# Exploring a nanobody interface with a HEPN domain protein

The target is a HEPN domain-containing protein from Bacteroidales.

Target sequence: MFKLKDNTLDLFQEGAKYLATLSKTLERKSRFDNDLLYSIAAMCCEKLFVALLSHYDEIAEHHMPVALYKQAAEVESDLTPEMQDTCRLINRFESICSLDGFGYKTPNDDELRRIILGLQDIHALVKSRVMDNG

Starting nanobody, numbered sequentially rather than by an antibody scheme: QVQLQESGGGSVQAGGSLRLSCVASGSTSNLFVMDWYRQAPGKQRELVAGILSDGIAAYGDFVKGRFTISRDNAKNTVYLQMDSLKPEDTAVYYCAAEVLTPGFTLRTYWGHGTQVTVSS

Computed backbone of the complex, before any changes:
């Protein structure tokens, strides 16, 4: 549920909180294991894209990272192929989290590092839209 | 800017329970993660549990289901319910809070600690 511009900034701030928590793991051991870090990363990604879409007066029609990227790419020309690769990497683990009687795959440390670095790039773009426009 | 005050510590027999509380005050609008750590004499400080404002929680390996972290965002308070206490749980328990800065980094604030003593 969106409010106009206030909701956009709130969504961005929520994503930024998740990202700051993730970014600390690049420097020191996290209190969260890789399953929880993945959950935090997925929440970060969703919030950042929803904030970007809200900036363009778009309502997110999806919750999966690749689908969010595709919707955002229709209105945001500065999304990069590297950002799409980040979304694909996040999606890889969401699609494995089936409840049909099989477990789920957890990203390893290198995969999490790549996800976090990619989210930093996405955050920088979204920040430039949401905050630098004033 | 954020002050943390722990309470609920004390002495208890093995097998008993205690509930710790930590109240945050001051500039609390950007509180995100709240944690409990503990430090026994001569040992390194270790994570007991942490919880995000949305309720995602993590526990140290030694907890093994005996402790439960929770929070009340309206009161800026985090709780640690400690059940099935063992003498090995004897330590000073510290509350910590992480706040998002305007520069989009986290700053950590620490409480002064509360003593928990578990006697056999």
């Amino acid at each position: 549920m969106f409010k106009l511009k206030d909701n956009t900034l709130d969504l961005f701030q929520e994503g930024a909180k998740y990202l700051a928590t993730l970014s600390k793991t690049l420097e020191r051991k996290s209190r969260f294991d890789n399953d929880l870090l993945y959950s935090i990363a997925a929440m970060c990604c969703e919030k950042l894209f929803v904030a970007l879409l809200s900036h363009y007066d778009e309502i997110a029609e999806h919750h999966m990272p690749v689908a969010l990227y595709k919707q955002a790419a229709e209105v945001e020309s500065d999304l990069t192929p590297e950002m799409q690769d980040t979304c694909r990497l996040i999606n890889r683990f969401e699609s494995i989290c089936s409840l049909d009687g099989f477990g789920y795959k957890t990203p390893n440390d290198d995969e999490l590092r790549r996800i976090i670095l990619g989210l930093q790039d996405i955050h920088a773009l979204v920040k430039s839209r949401v905050m630098d426009n004033g | 800017q954020v002050q943390l005050q722990e309470s609920g510590g004390g002495s208890v027999q093995a097998g008993g329970s205690l509930r710790l509380s930590c109240v945050a005050s001051g500039s609390t609008s950007n509180l995100f993660v709240m944690d409990w750590y503990r430090q026994a004499p001569g040992k390194q400080r270790e994570l007991v549990a942490g919880i995000l404002s949305d309720g995602i929680a993590a526990y140290g390996d030694f907890v093994k289901g005996r402790f439960t972290i929770s929070r009340d965002n309206a009161k800026n308070t985090v709780y640690l319910q400690m059940d099935s206490l063992k003498p090995e749980d004897t330590a000073v328990y510290y509350c910590a809070a992480e706040v998002l800065t305007p520069g989009f980094t986290l700053r950590t604030y620490w409480g002064h600690g509360t003593q928990v003593t578990v006697s056999s």

All structures and binding outcomes here are predicted, not measured.

## Round 1

What does Phe104→Thr do in the binder's CDR3?

Result: It is predicted to be very harmful. Phe104 lies against target Phe12, Ala16, His123, Lys127 and Met131, whereas the threonine variant has no reliable placement. A small polar side chain probably cannot cover this broad patch.

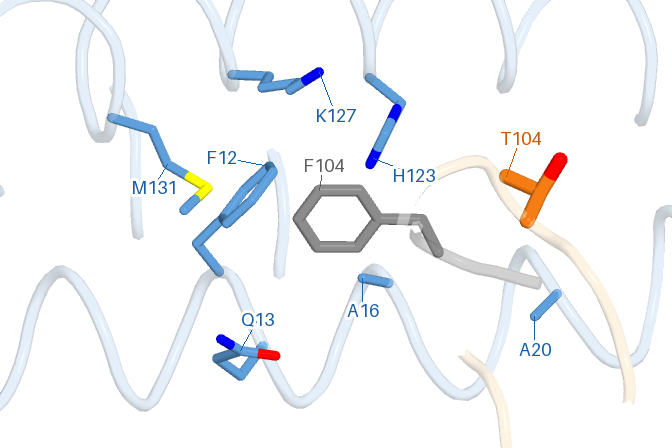
Phe104→Thr overlaid on the earlier pose, with the old side chain gray, the new one orange, and target residues, including Phe12, Ala16 and His123, blue. In every panel, a dashed line is a polar contact in that particular model; the text goes by what most predictions agree on, which may be fewer bonds.

## Round 2

How does Asp35→Asn in CDR1 compare with the starting design?

Result: The variant is predicted to bind much worse. Asp35 forms a salt bridge with target Arg31, and with asparagine no convincing complex emerges. The two side chains are similar in size, which points to the lost charge as the cause.

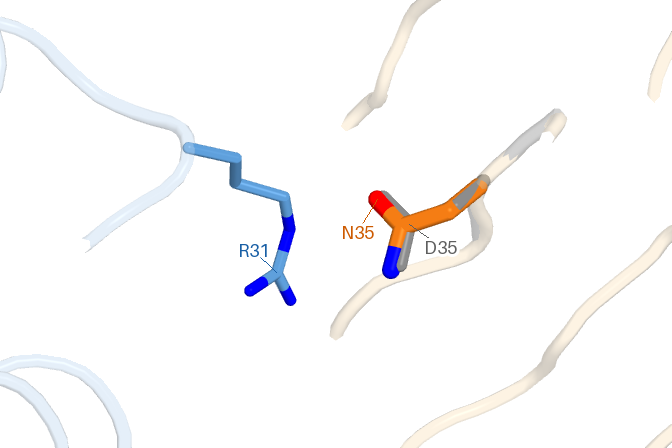
Asp35→Asn overlaid on the earlier pose, beside target Arg31.

## Round 3

What follows from Gly55→Phe in CDR2?

Result: The substitution is predicted to be beneficial. Glycine had no consistent target contact, while phenylalanine reaches target Met43. Binder Ile56 takes over from Leu52 against target Phe32, and binder Asp54 loses its hydrogen bond to target Tyr18. The benefit may come from replacing a flexible glycine and resettling the loop, more than from any single contact. This variant replaces the start as the reference, the best design so far, on which new substitutions are made and judged.

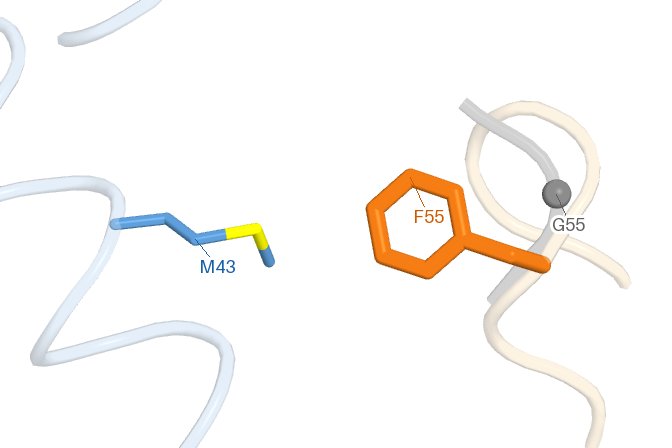
Gly55→Phe beside target Met43.

## Round 4

How does the binder respond to Asp35→Trp?

Result: This is predicted to be strongly deleterious. The salt bridge to target Arg31 is lost, and the binder's position becomes uncertain. Both a small and a bulky neutral replacement fare badly, suggesting a need for the negative charge.

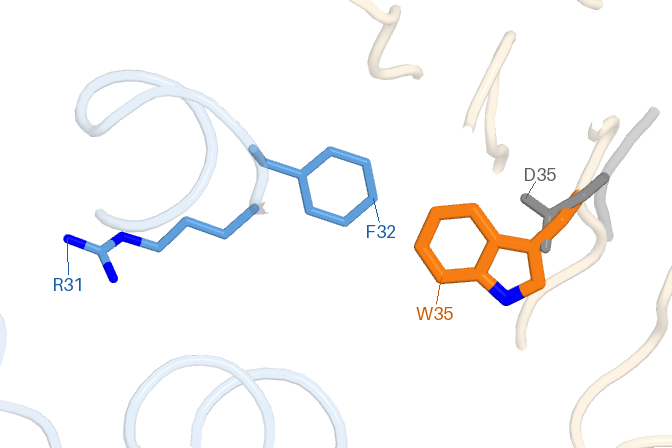
Asp35→Trp with target Arg31 and Phe32.

## Round 5

What is the effect of Leu100→Trp in CDR3?

Result: Predicted binding is far worse. Leucine rests on Ala16 and Lys17 of a target helix, but the tryptophan variant finds no dependable fit. Its double ring may be too large for the space.

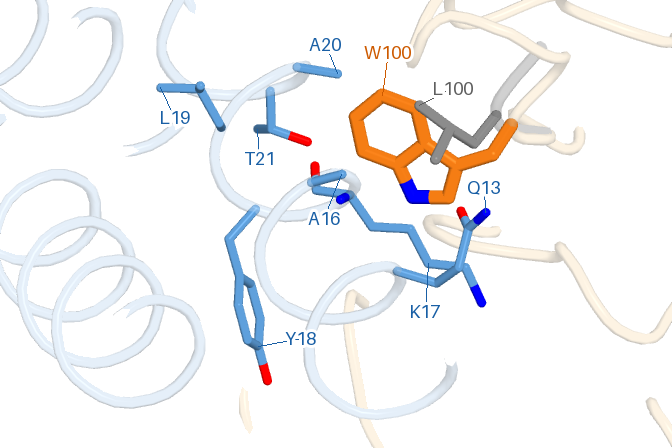
Leu100→Trp overlaid on the earlier pose, near target Ala16, Lys17 and Ala20.

## Round 6

What happens when the binder's CDR1 takes Phe32→Gln and Val33→Ile together?

Result: The pair is predicted to be helpful, and both enter the reference. Binder Phe32 lay against target Lys17 and Tyr18. Glutamine keeps the Lys17 contact and hydrogen-bonds to that residue's backbone, something a phenyl ring cannot do. Binder position 33 trades target Arg31 for Thr21. Among other shifts, binder Leu52 also meets Thr21, and binder Phe104 leaves target Met131. The hydrogen bond may contribute, but neither substitution can be credited alone.

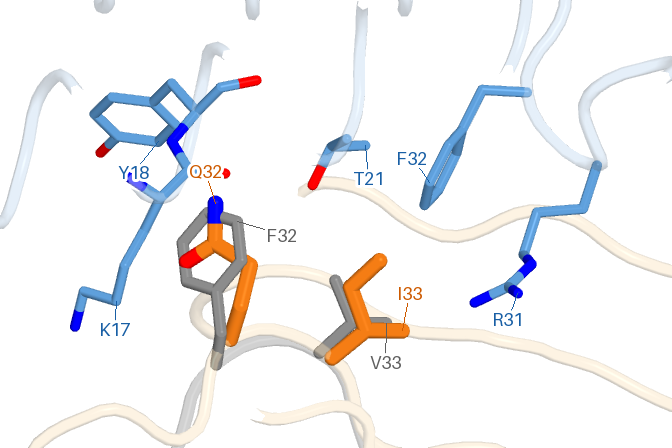
Binder Phe32→Gln and Val33→Ile with target Lys17, Tyr18, Thr21 and Arg31.

## Round 7

How does Ser29→Leu in CDR1 fare?

Result: It is predicted to be harmful. Serine only grazes target Lys17, and leucine finds no lasting partner. Elsewhere, binder Asn30 gains a hydrogen bond to Lys17 and binder Phe104 regains target Met131, while binder Leu52 loses target Thr21. These mixed changes do not explain the decline.

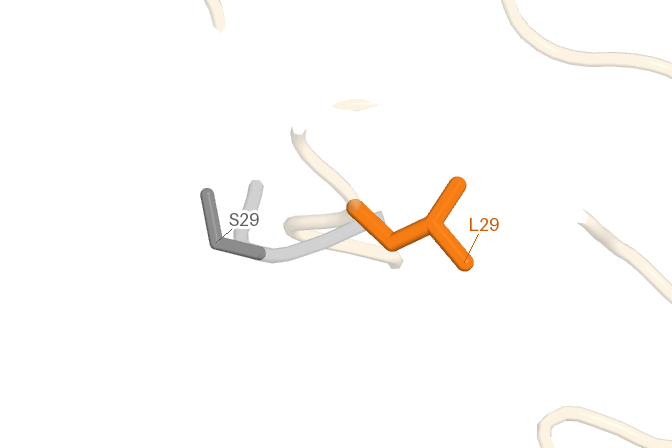
Ser29→Leu with the old binder overlaid on the new pose and no target residue near enough to draw.

## Round 8

What does Glu98→His do in CDR3?

Result: The variant is predicted to bind far worse than the reference. Glu98 forms salt bridges with target Lys24 and Arg31, and the histidine variant cannot be placed with confidence. Shorter and mostly uncharged, histidine is probably a poor partner for two positive side chains.

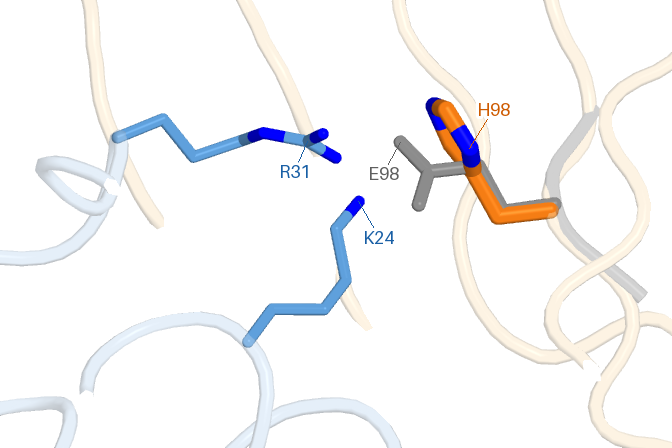
Glu98→His overlaid on the earlier pose, with target Lys24 and Arg31.

## Round 9

What comes of Gly50→Gln in CDR2?

Result: The substitution is predicted to be deleterious. Glycine lightly brushes target Arg31 and Phe32. Glutamine presses against that phenylalanine, while binder Ile56 loses contact with it and binder Ala58 leaves Arg31. Although binder Asp54 regains its hydrogen bond to target Tyr18, the added side chain seems to displace useful neighbours.

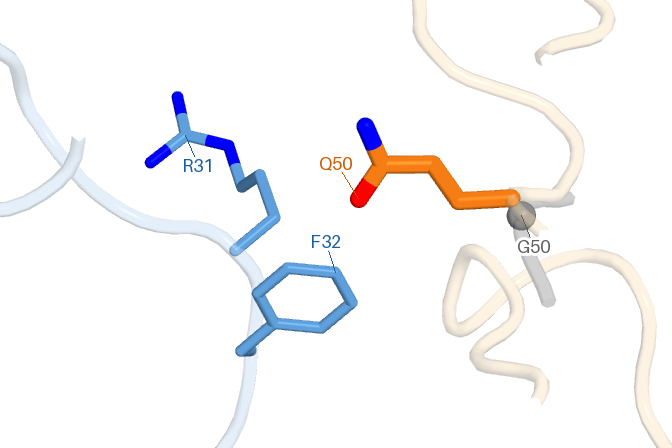
Gly50→Gln with target Arg31 and Phe32.

## Round 10

How do Leu100→Lys and Thr105→Lys act together in CDR3?

Result: They are predicted to be very harmful. Lys100 keeps leucine's contacts with target Ala16 and Lys17 and adds Ala20, which binder position 105 only skims before and after. However, the binder shifts, pulling its Phe104 off target Phe12 and Ala16 and its Ile33 off target Thr21. Extra positive charge near the target's lysines may be responsible, though this round cannot separate the two substitutions.

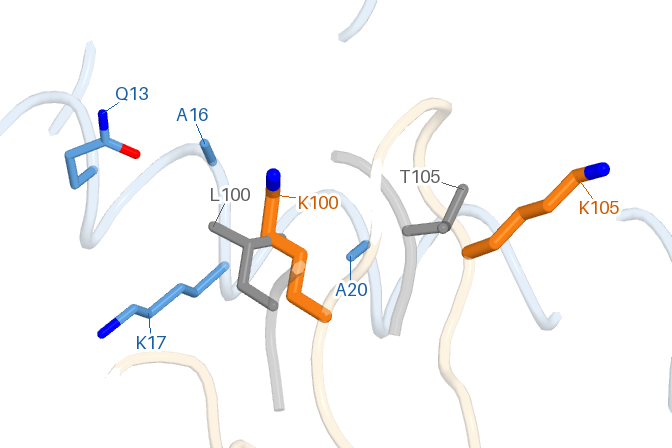
Leu100→Lys and Thr105→Lys with target Gln13, Ala16, Lys17 and Ala20.

## Round 11

What is the effect of Leu52→Ile in CDR2?

Result: This variant is predicted to bind better and becomes the reference. Leucine touched target Tyr18, Thr21 and Ile40, whereas isoleucine sits against target Phe32 and Ile40. Binder Ile33 also loses its Thr21 contact. Branching closer to the backbone may give a better fit to this hydrophobic pair at the same side-chain size.

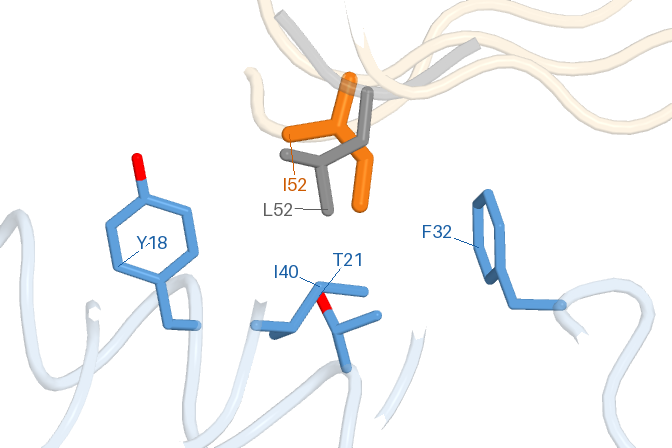
Leu52→Ile with target Tyr18, Thr21, Phe32 and Ile40.

## Round 12

What does the binder's Leu100→Lys do on its own?

Result: It is predicted to be strongly deleterious. Leucine's packing against target Ala16 and Lys17 gives way to an unresolved binding arrangement. Lysine therefore does damage without Thr105→Lys, perhaps through repulsion by Lys17. Together with the tryptophan result, this suggests a site suited to a medium-sized nonpolar residue.

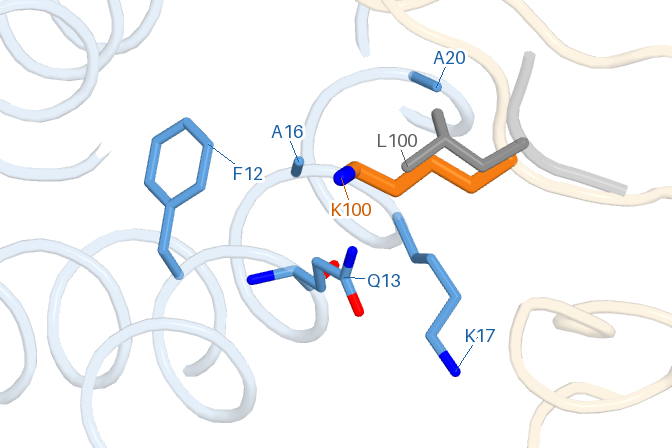
Leu100→Lys overlaid on the earlier pose, near target Ala16, Lys17 and Ala20.

## Round 13

How does Leu106→Tyr in CDR3 compare with the reference?

Result: Much worse binding is predicted. Leu106 nestles against target Ala20, Thr21 and Lys24, while tyrosine yields no trustworthy complex. Its long, rigid side chain may not fit so close to the helix.

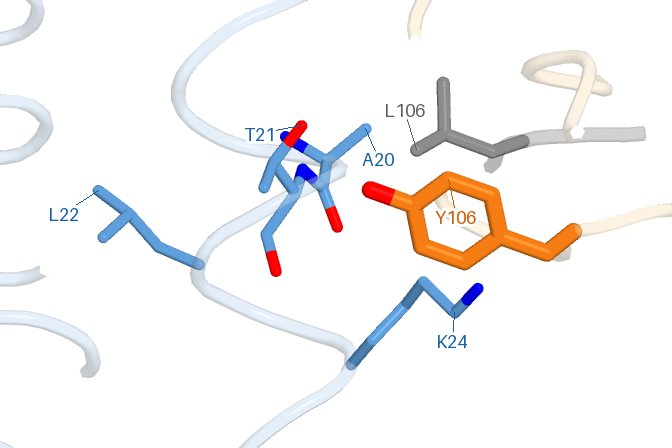
Leu106→Tyr with target Ala20, Thr21, Leu22 and Lys24.

## Round 14

What follows from Gln32→Asp in the binder's CDR1?

Result: The substitution is predicted to be highly harmful. In the reference, Gln32 lies along target Lys17 and hydrogen-bonds to both its backbone and target Thr21. With aspartate, the binder has no well-defined position. Although its charge might seem to suit lysine, aspartate is shorter and lacks the amide donor, so it probably cannot reproduce those bonds.

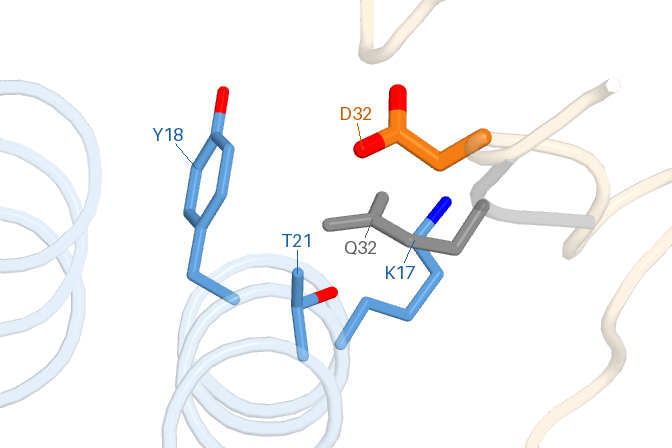
Gln32→Asp overlaid on the earlier pose, with target Lys17, Tyr18 and Thr21.

## Round 15

What happens with Phe55→Leu in CDR2?

Result: It is predicted to be about neutral, and the reference keeps Phe55. Phenylalanine touches target Met43, whereas leucine makes no persistent contact. That contact thus appears dispensable, consistent with the earlier gain coming from replacing glycine.

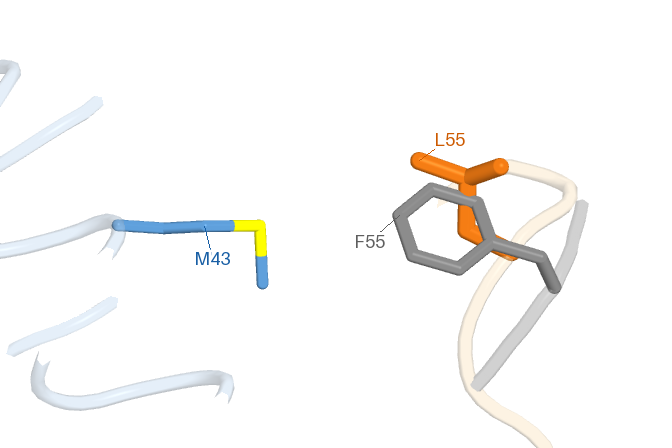
Phe55→Leu beside target Met43.

## Round 16

How does the binder respond to Leu106→Phe?

Result: It is predicted to bind far worse. Leucine's fit against target Ala20, Thr21 and Lys24 is replaced by no credible arrangement. Since phenylalanine lacks tyrosine's hydroxyl, the aromatic ring they share is the likely problem.

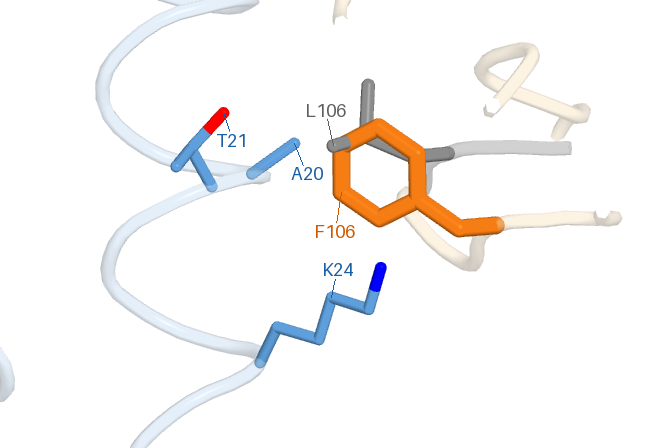
Leu106→Phe with target Ala20, Thr21 and Lys24.

## Round 17

What does Ile52→Met do in CDR2?

Result: It is predicted to be harmful. Methionine keeps target Phe32 and Ile40 and adds Tyr18 and Thr21, and binder Asp54 bonds to Tyr18 again. However, binder Gln32 loses its hydrogen bond to Thr21, and binder Phe55 and Ile56 leave target Met43 and Ile40, respectively. The longer side chain seems to gain contacts at its neighbours' expense.

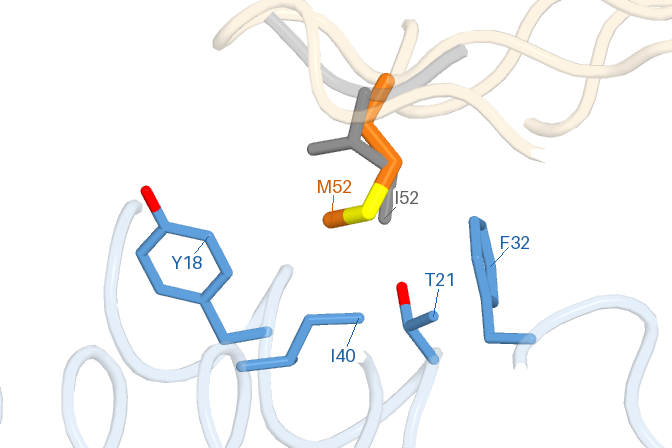
Ile52→Met with target Tyr18, Thr21, Phe32 and Ile40.

## The best design

The best design is the reference from round 11, carrying Phe32→Gln, Val33→Ile, Leu52→Ile and Gly55→Phe. It is predicted to bind far better than the start, and its interface is modelled with confidence.

Final sequence: QVQLQESGGGSVQAGGSLRLSCVASGSTSNLQIMDWYRQAPGKQRELVAGIISDFIAAYGDFVKGRFTISRDNAKNTVYLQMDSLKPEDTAVYYCAAEVLTPGFTLRTYWGHGTQVTVSS

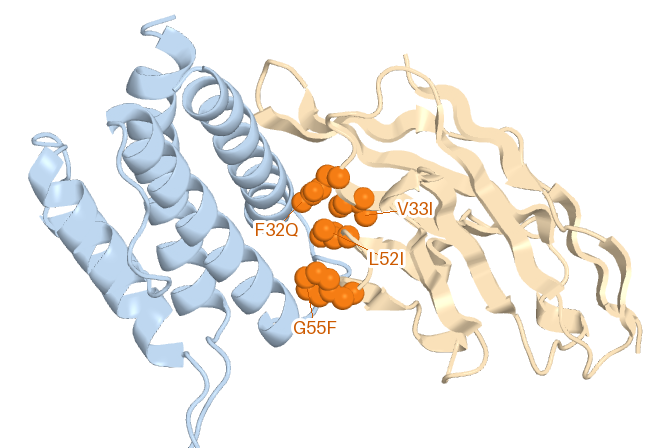
The whole final complex, with the target pale blue, the binder pale orange and the side chains that differ from the start as orange spheres.

## What this target wants from a binder

The predictions favor acidic residues facing the target's positive charges: binder Asp35 against target Arg31, and binder Glu98 against target Lys24 and Arg31. Every tested removal of these charges is very costly.

Along the target's helices, they favor closely fitted hydrophobic side chains in CDR3. That means a large ring at 104, where phenylalanine covers target Phe12, Ala16, His123 and Lys127, and leucines at 100 and 106. They argue against threonine at 104, tryptophan or lysine at 100, and aromatic rings at 106.

In CDR2, they favor Ile52 against target Phe32 and Ile40, alongside binder Ile56 and Ala58, whose roles are untested. Glycine is preferred to glutamine at binder position 50, while phenylalanine and leucine serve about equally at 55. In CDR1, the hydrogen-bonding amide of Gln32 is preferred to aspartate, and Ser29 to leucine.

Extra contacts alone are a poor guide. Binder Gln50 and Met52 each touch more of the target, yet their neighbours lose contacts and predicted binding worsens.